Antibody Fv design against a DUF4351 domain-containing protein from Pseudomonadota

Target sequence: MQGRIEGEQRGIIKGEAYALQRLLQKRFGPLSEDLLARLQTARVDELELWLDRALDADTLAGVFAQ

Starting Fv, numbered sequentially along each chain: VH: QVQLQESGPGLVKPSETLSLTCTVSGGSISRAFYFWGWIRQPPGKGLEWIGSILNGRLPYYNPSLKSRVTISVDTSKNQFSLKMNSMTAADTAVYYCARLDILDPQELGGILTVFFEYWGQGTLVTVSS VL: QSALTQPPSVSGAPGQRVAISCTGSSAFSEAGFVVHWYQQLPRTAPKLLIYGNNKRPSGVPDRFSGSQSGTSASLVITGLQPEDEADYFCQSSLDDFEVQVFGTGTKVTVL

Co-folded model of the target and the binder:
């Protein structure tokens, strides 16, 4: 049961990461390998934060700032 | 268990603006990575996507309607709205609101697509003088 | 010119097989073509029937199936039932998730 729940959450996270990647690429152009790796390993809370920032930020650095 | 309900006037005069609201229950409109959309269907005809809004902030519109459509969100009421300017008789239709879900791209080799998971009951809007 | 074309109507007797095609215009690419299907019973809202080409949501009978090849997709109903008499629409996305296109619709009549 736990493995299935974790797998489903992981699949949802991958869908969200891919969507965010495509949104960022359309606005800021190709992403570096480092940023792609960060997206692919991100937690849900990080993806939600970065999506919110991506809608307002002027620069790619502003999206991923700490 | 998400439920959607359209509300607004059933009759609009030609050249005026249609304003519809969709009330969402059983889920939050502020939830990230969901689209909230509007679709219409003229009587006896097919479905036409009007537009959608991602994360309550980023709208996308049908290119054929883009110039006269605005979709907005009111998070305090858990609602989203459609405004469509310059209504004509051709705009007479049943208007639906819906939630669009992102399909997991891992199942499709990275292809990004959405589908309409939950639909409102629809509300008929007639454009007549 | 973005379009998904379906036959206007198909019919079959109870127990028979019917197929509904959905063919994308040149705006659609084979590499990115994914289709979803909706059933609209008379005087009701559409309901999700098939997503991701061939996946059934919970509660949809296995006599409904979908497939895709190139820029074409097909919905198949086997063991046709009277309650399957409805309008059926395909739908796909363009420009990733930015633009949604519904098919022209197919009326299924059960004889």
């Amino acid at each position: 049961m736990q493995g299935r729940i974790e797998g489903e959450q992981r699949g949802i996270i991958k869908g969200e990461a891919y969507a965010l990647q495509r949104l960022l690429q359309k606005r800021f152009g190709p992403l570096s390998e480092d940023l792609l790796a960060r997206l692919q390993t991100a937690r849900v809370d990080e993806l939600e934060l970065w999506l919110d920032r991506a809608l307002d930020a002027d620069t790619l650095a502003g999206v991923f700032a700490q | 268990q998400v439920q959607l309900q359209e509300s607004g006037p059933g009759l609009v005069k030609p050249s005026e603006t249609l304003s519809l609201t969709c009330t969402v229950s059983g889920g939050s409109i502020s939830r990230a990575f969901y689209f909230w959309g509007w679709i219409r269907q003229p009587p006896g005809k097919g479905l036409e996507w009007i537009g959608s809004i991602l994360n309550g902030r980023l709208p996308y519109y049908n290119p054929s309607l883009k110039s006269r459509v605005t979709i907005s969100v009111d998070t305090s009421k858990n609602q989203f709205s459609l405004k469509m300017n310059s209504m004509t008789a051709a705009d007479t239709a049943v208007y639906y609101c819906a939630r669009l879900d992102i399909l997991d791209p891992q199942e499709l080799g990275g292809i990004l697509t959405v589908f309409f998971e939950y639909w409102g009951q629809g509300t008929l809007v007639t454009v007549s003088s | 010119q973005s379009a998904l074309t379906q036959p206007p109507s198909v019919s079959g007797a109870p127990g028979q097989r019917v197929a509904i095609s959905c063919t994308g215009s040149s705006a659609f690419s084979e590499a990115g073509f994914v289709v979803h299907w909706y059933q609209q019973l008379p005087r009701t809202a559409p309901k999700l029937l098939i997503y991701g080409n061939n996946k059934r949501p919970s509660g949809v009978p296995d006599r409904f199936s979908g497939s895709q090849s190139g820029t074409s997709a097909s919905l198949v109903i086997t063991g046709l039932q009277p309650e399957d008499e409805a309008d059926y629409f395909c739908q796909s996305s363009l420009d990733d998730f930015e633009v949604q296109v519904f098919g022209t619709g197919t009326k299924v009549t059960v004889l």

All structures and binding effects described here are computed predictions, not measurements.

Trial 1 makes four VH replacements: phenylalanine 33 to threonine, asparagine 55 to aspartate, leucine 58 to glycine and aspartate 104 to tyrosine. Phe33 lies against target Glu16, Ala19, Leu20, Leu47 and Leu51. Asn55 meets target Leu51, Leu58 meets Leu55, and Asp104 grazes Gly11 and Gly15. Predicted affinity is much lower than for the starting design, which remains the incumbent. The variant has no reliable placement on the target. Losing hydrophobic bulk at VH 33 and 58 is a plausible cause, though the four effects cannot be separated.

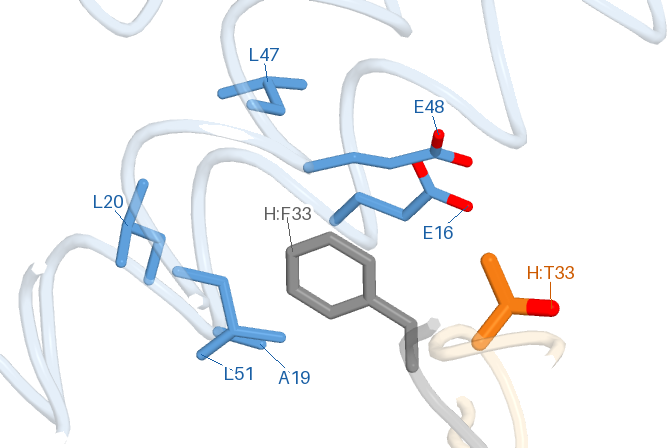
VH phenylalanine 33 to threonine, overlaid on the earlier pose near target Glu16, Leu20, Leu47 and Leu51, with the old side chain gray, the new one orange and target residues blue. Here and below, any dashes link polar atoms that lie close in one sampled model; a bond that most other predictions lack is treated as absent in the text.

Trial 2 changes VL phenylalanine 97, which rests on target Ala19 and Leu23, to leucine. Predicted affinity is lower, and the replacement is dropped. Again the binding mode is uncertain. Leucine is also hydrophobic, so the size or flat face of the ring may be what suits this patch.

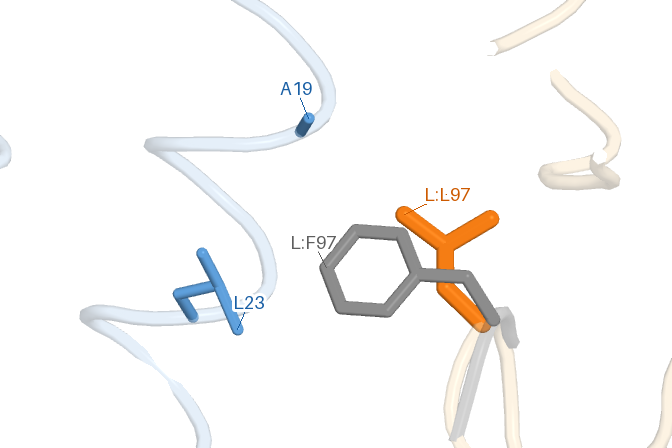
VL phenylalanine 97 to leucine, with target Ala19 and Leu23.

Trial 3 takes VH aspartate 101, a CDR-H3 residue with no lasting target contact, to glutamine. Predicted affinity is higher, and this variant becomes the incumbent. Gln101 just reaches target Ile12. Elsewhere, VH Arg31 gains a salt bridge to target Glu48 and VH Asn55 a hydrogen bond to Asp52, while VH Arg57 loses its salt bridge to Asp52. A longer, neutral side chain is probably easier than a carboxylate to accommodate beside isoleucine.

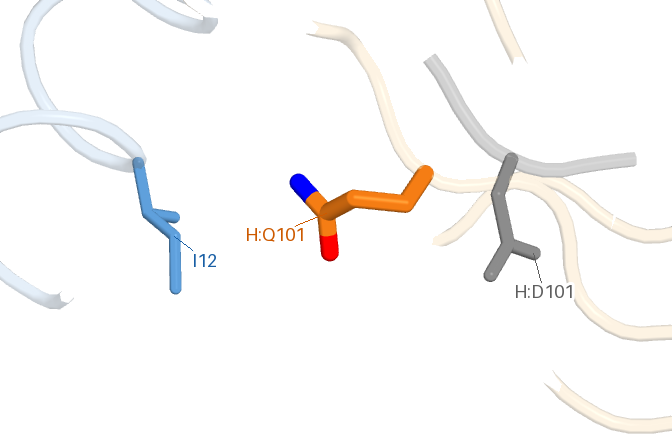
VH aspartate 101 to glutamine, with target Ile12.

Trial 4 changes VH arginine 31 in CDR-H1, now paired with target Glu48, to serine. The result is lower predicted affinity, so arginine stays. Serine only brushes Glu48. The likely cost is the salt bridge, which a short, uncharged side chain cannot supply.

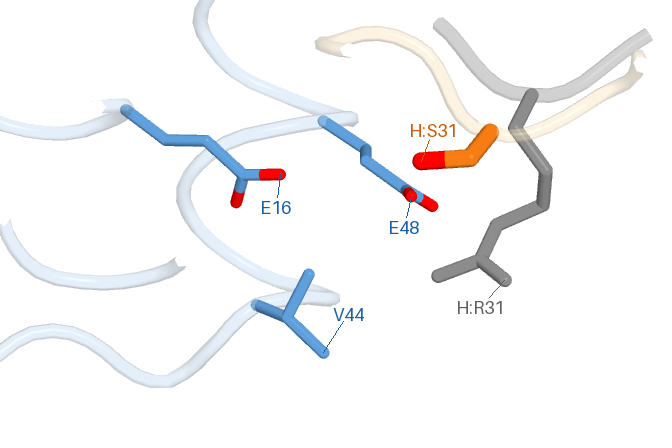
VH arginine 31 to serine, with target Glu16, Val44 and Glu48.

In trial 5, the replacement is VH valine 114 to alanine, at a CDR-H3 position that makes no persistent contact with the target. Predicted affinity comes out higher, and Ala114 is carried forward. Alanine does not engage the target either, but VH Gln101 settles against target Ile12 and VH Gln106 against Tyr18, while VH Leu112 leaves Ala19. The effect appears indirect, perhaps through a change in how the loop sits.

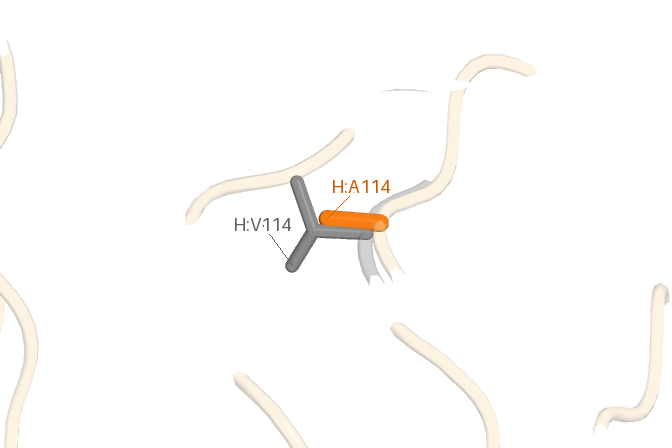
VH valine 114 to alanine, with no target residue near enough to show.

Trial 6 combines VH arginine 31 to asparagine, isoleucine 102 to valine and aspartate 104 to glutamate with VL phenylalanine 97 to leucine. In the incumbent, Arg31 forms salt bridges with target Glu16 and Glu48, Ile102 touches Gly15 and Ala19, Asp104 touches Gly11 and Lys14, and Phe97 covers Ala19 and Leu23. Predicted affinity is far lower, and none of the four is kept. No dependable complex emerges. Removing Arg31 and introducing VL Leu97 were each unfavorable alone, so this result says little about the conservative replacements at VH 102 and 104.

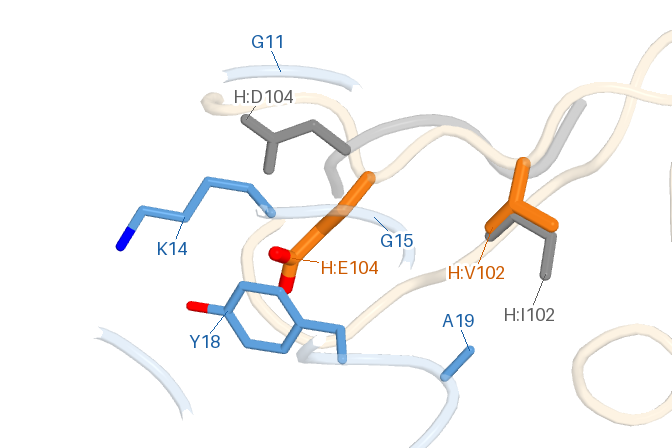
VH aspartate 104 to glutamate and isoleucine 102 to valine, overlaid on the earlier pose near target Gly11, Lys14, Gly15, Tyr18 and Ala19.

Trial 7 shortens VL glutamate 30 to aspartate in CDR-L1, where it has no regular target partner. Predicted affinity is essentially unchanged, and the incumbent stands. Aspartate also stays clear of the target, although the contact between VH Gln101 and target Ile12 lapses. Keeping the same charge at a position outside the interface would be expected to matter little.

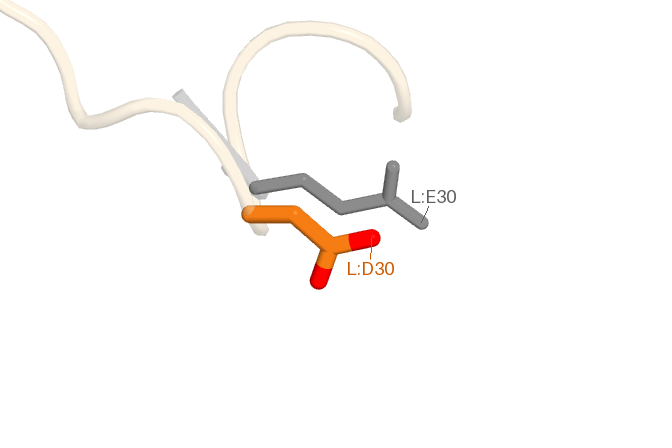
VL glutamate 30 to aspartate, with no target residue in range.

Trial 8 changes VH glycine 110 to proline. This CDR-H3 glycine made a backbone hydrogen bond to target Tyr18 in the starting design but has no stable contact in the incumbent. With predicted affinity higher, the variant takes over as incumbent. The Pro110 backbone accepts a hydrogen bond from target Arg22, and VH Leu103 gains contact with Glu8, Gly11 and Ile12. VH Pro105 and Gln106 move off target Tyr18. Proline restricts a backbone that glycine leaves flexible, and may hold the loop in a shape that brings Leu103 to the target.

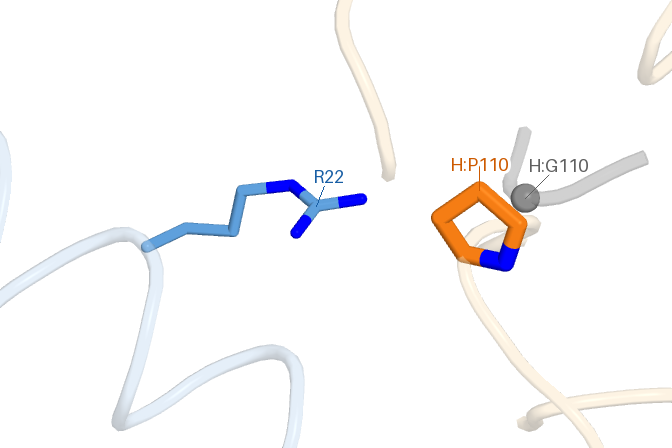
VH glycine 110 to proline, with target Arg22.

Trial 9 brings together VH isoleucine 102 to glutamine, glutamate 107 to aspartate and tyrosine 118 to histidine, plus VL glutamate 98 to aspartate. Ile102 sits against target Gly15 and Ala19. Glu107 forms a salt bridge with Arg10, touches Gly11 and lies near the like-charged Glu8. Tyr118 meets target Gln2, and VL Glu98 pairs with Lys26. Predicted affinity is much lower, and the set is discarded. Gln102 hydrogen bonds to the target's Gly15 backbone and Asp98 keeps the Lys26 bridge, but Asp107 and His118 lose touch with the target. The Fv shifts, breaking the links from VH Arg31 to target Glu48, Asn55 to Asp52 and Leu58 to Leu23. These scattered losses probably outweigh the gains, but no single replacement can be blamed.

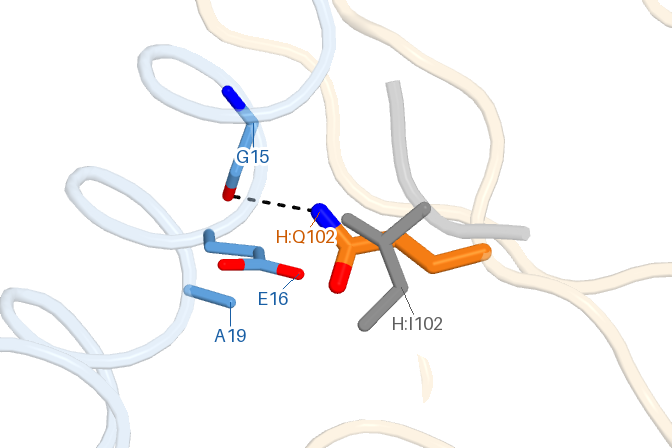
VH isoleucine 102 to glutamine, with target Gly15, Glu16 and Ala19.

Trial 10 converts VH leucine 103, which lies along target Glu8, Gly11 and Ile12, to glycine. This gives lower predicted affinity, and leucine is retained. Gly103 holds no contact, VH Ile102 leaves target Gly15, and VH Asp104 loses its backbone hydrogen bond with Gly11. New contacts elsewhere, including VH Phe33 with target Leu20, do not compensate. Leucine likely fills the space beside the target's small Gly11 and steadies its own neighbors in the loop.

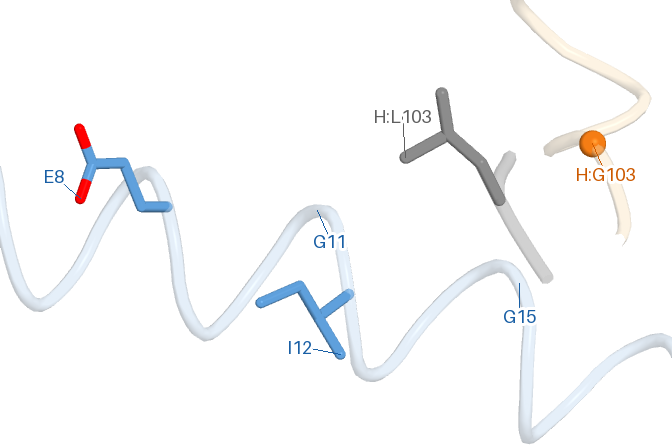
VH leucine 103 to glycine, with target Glu8, Gly11, Ile12 and Gly15.

Trial 11 changes VH leucine 58 to lysine in CDR-H2, where it touches target Leu23 and Leu55. Predicted affinity is far lower, leaving the incumbent in place. Lysine keeps hold of neither leucine, and more distant contacts also go, including VH Tyr118 with target Gln2. The patch seems to need a nonpolar partner, as it offers nothing to offset the cost of burying a charge.

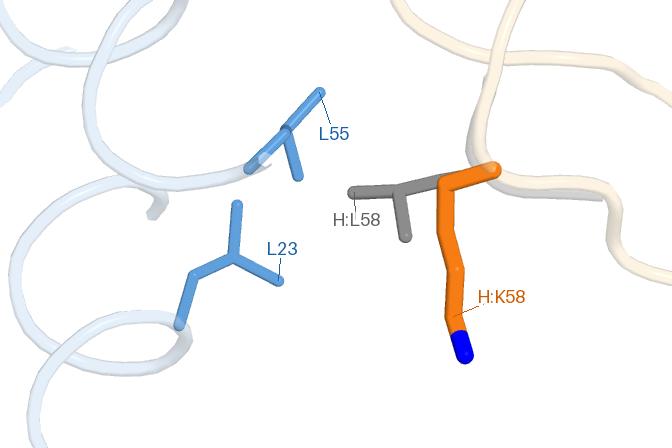
VH leucine 58 to lysine, with target Leu23 and Leu55.

Trial 12 tests VH phenylalanine 33 to glutamine. The ring currently sits among target Glu16, Leu47, Glu48 and Leu51. The variant has much lower predicted affinity and is set aside. The Fv changes position, Gln33 only skims target Ile13, and VH Asn55 loses Leu51, Asp52 and Leu55. Phe33 appears to be a hydrophobic anchor that a flexible, polar side chain cannot replace, a reading consistent with the threonine variant in trial 1.

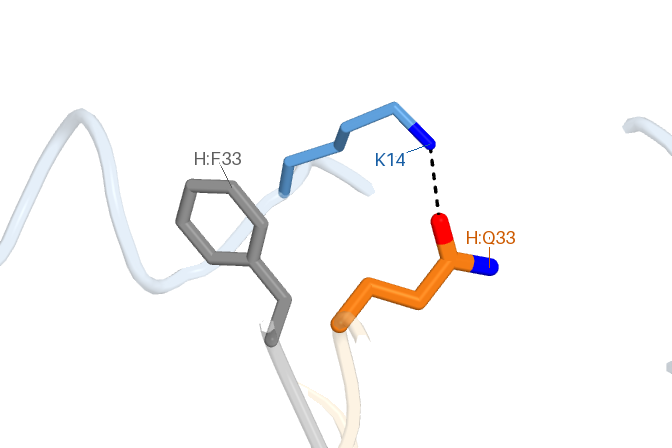
VH phenylalanine 33 to glutamine, with the earlier binder overlaid on the new pose near target Lys14.

Trial 13 joins VH serine 30 to asparagine, proline 105 to isoleucine and isoleucine 111 to threonine with VL aspartate 96 to serine. None of the VH residues holds a target contact, while VL Asp96 forms a salt bridge with target Arg22. Predicted affinity is higher, and all four pass into the incumbent. The new VH side chains stay off the target, and Ser96 still touches Arg22 without the charge pairing. VH Gln101 gains target Ile5 and VH Gln106 gains Arg10 and Gly11, while VH Ile102 leaves Ala19. VH Glu107 loses contact with target Arg10 but also moves away from Glu8. A reseated CDR-H3 with less charge repulsion may explain the gain, though credit cannot go to any one replacement.

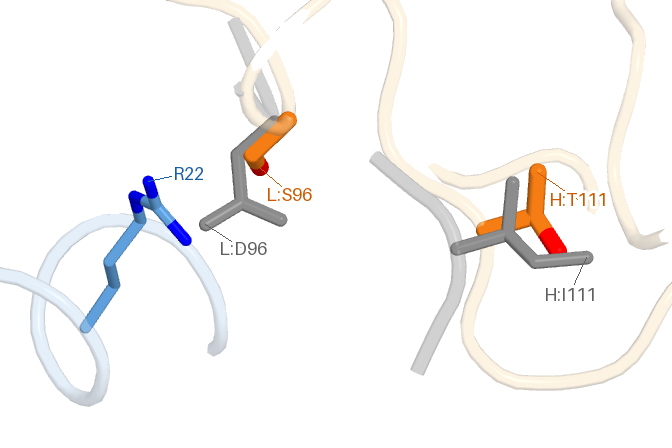
VL aspartate 96 to serine and VH isoleucine 111 to threonine, with target Arg22.

Trial 14 changes VH tyrosine 118, which touches target Gln2, to phenylalanine. Predicted affinity stays about level, so tyrosine remains. Phe118 has no consistent contact, suggesting that neither the hydroxyl nor this touch on the target's N-terminal loop contributes much.

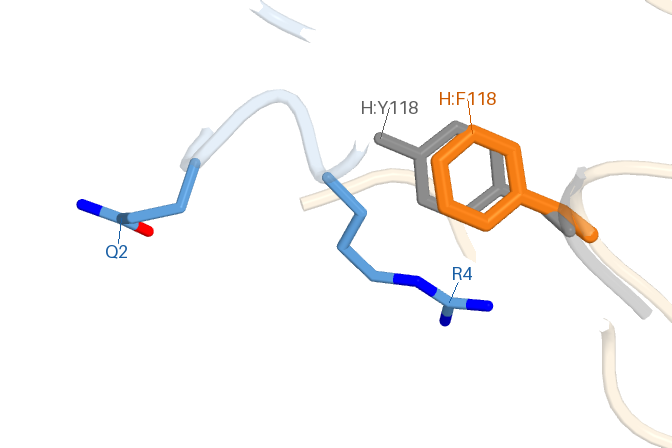
VH tyrosine 118 to phenylalanine, with target Gln2 and Arg4.

Trial 15 makes VH glutamine 106 to leucine and proline 110 to glycine, along with VL serine 93 to threonine and glutamate 98 to proline. Gln106 contacts target Arg10 and Gly11, Pro110 rests on Tyr18, Ser93 has no target partner, and Glu98 bridges to Arg22 and Lys26. Predicted affinity is much lower, and the incumbent holds. The variant's position on the target is too uncertain to read contacts from. Undoing the favorable proline of trial 8 and removing the Glu98 charge are both plausible causes, but this trial isolates neither.

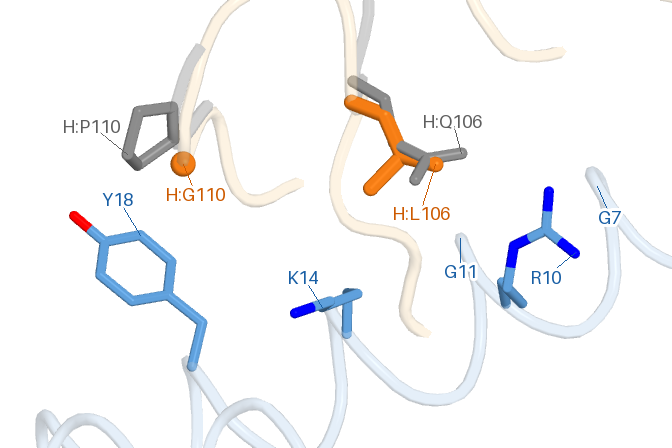
VH glutamine 106 to leucine and proline 110 to glycine, overlaid on the earlier pose near target Arg10, Gly11, Lys14 and Tyr18.

The best design overall is that of trial 13, with a confidently modelled interface and much higher predicted affinity than the start. It carries VH Asn30, Gln101, Ile105, Pro110, Thr111 and Ala114, and VL Ser96.

Final Fv: VH: QVQLQESGPGLVKPSETLSLTCTVSGGSINRAFYFWGWIRQPPGKGLEWIGSILNGRLPYYNPSLKSRVTISVDTSKNQFSLKMNSMTAADTAVYYCARLQILDIQELGPTLTAFFEYWGQGTLVTVSS VL: QSALTQPPSVSGAPGQRVAISCTGSSAFSEAGFVVHWYQQLPRTAPKLLIYGNNKRPSGVPDRFSGSQSGTSASLVITGLQPEDEADYFCQSSLDSFEVQVFGTGTKVTVL

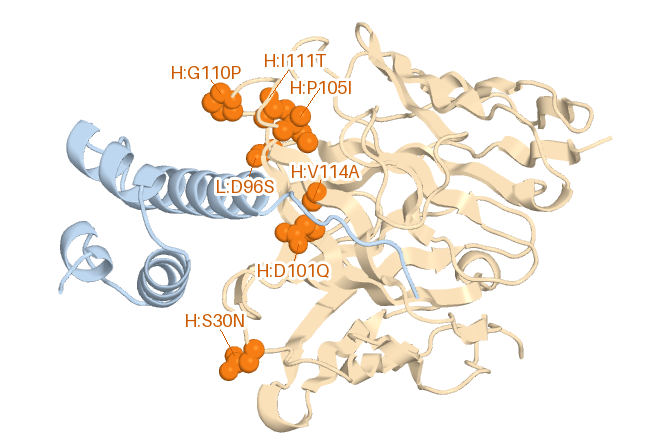
The final complex, with the target pale blue, the Fv pale orange and side chains that differ from the start as orange spheres.

The predictions favor large nonpolar side chains against the target's helices: phenylalanine at VH 33 for Leu47 and Leu51, leucine at VH 58 for Leu23 and Leu55, leucine at VH 103 for Gly11 and Ile12, and phenylalanine at VL 97 for Ala19. They also favor arginine at VH 31, opposite target Glu48. The modelled salt bridges from VH Arg57 to target Asp56 and from VL Glu98 to Arg22 and Lys26 fit the same charge matching, but neither is tested alone, and the charge at VL 96 can be given up, at least alongside other replacements. In CDR-H3, the preferred residues are neutral glutamine at 101, proline at 110 and small alanine at 114, which seem to act largely by positioning the loop. The changes to avoid are shrinking the hydrophobic anchors, making them polar or charged, and removing the positive charge at VH 31.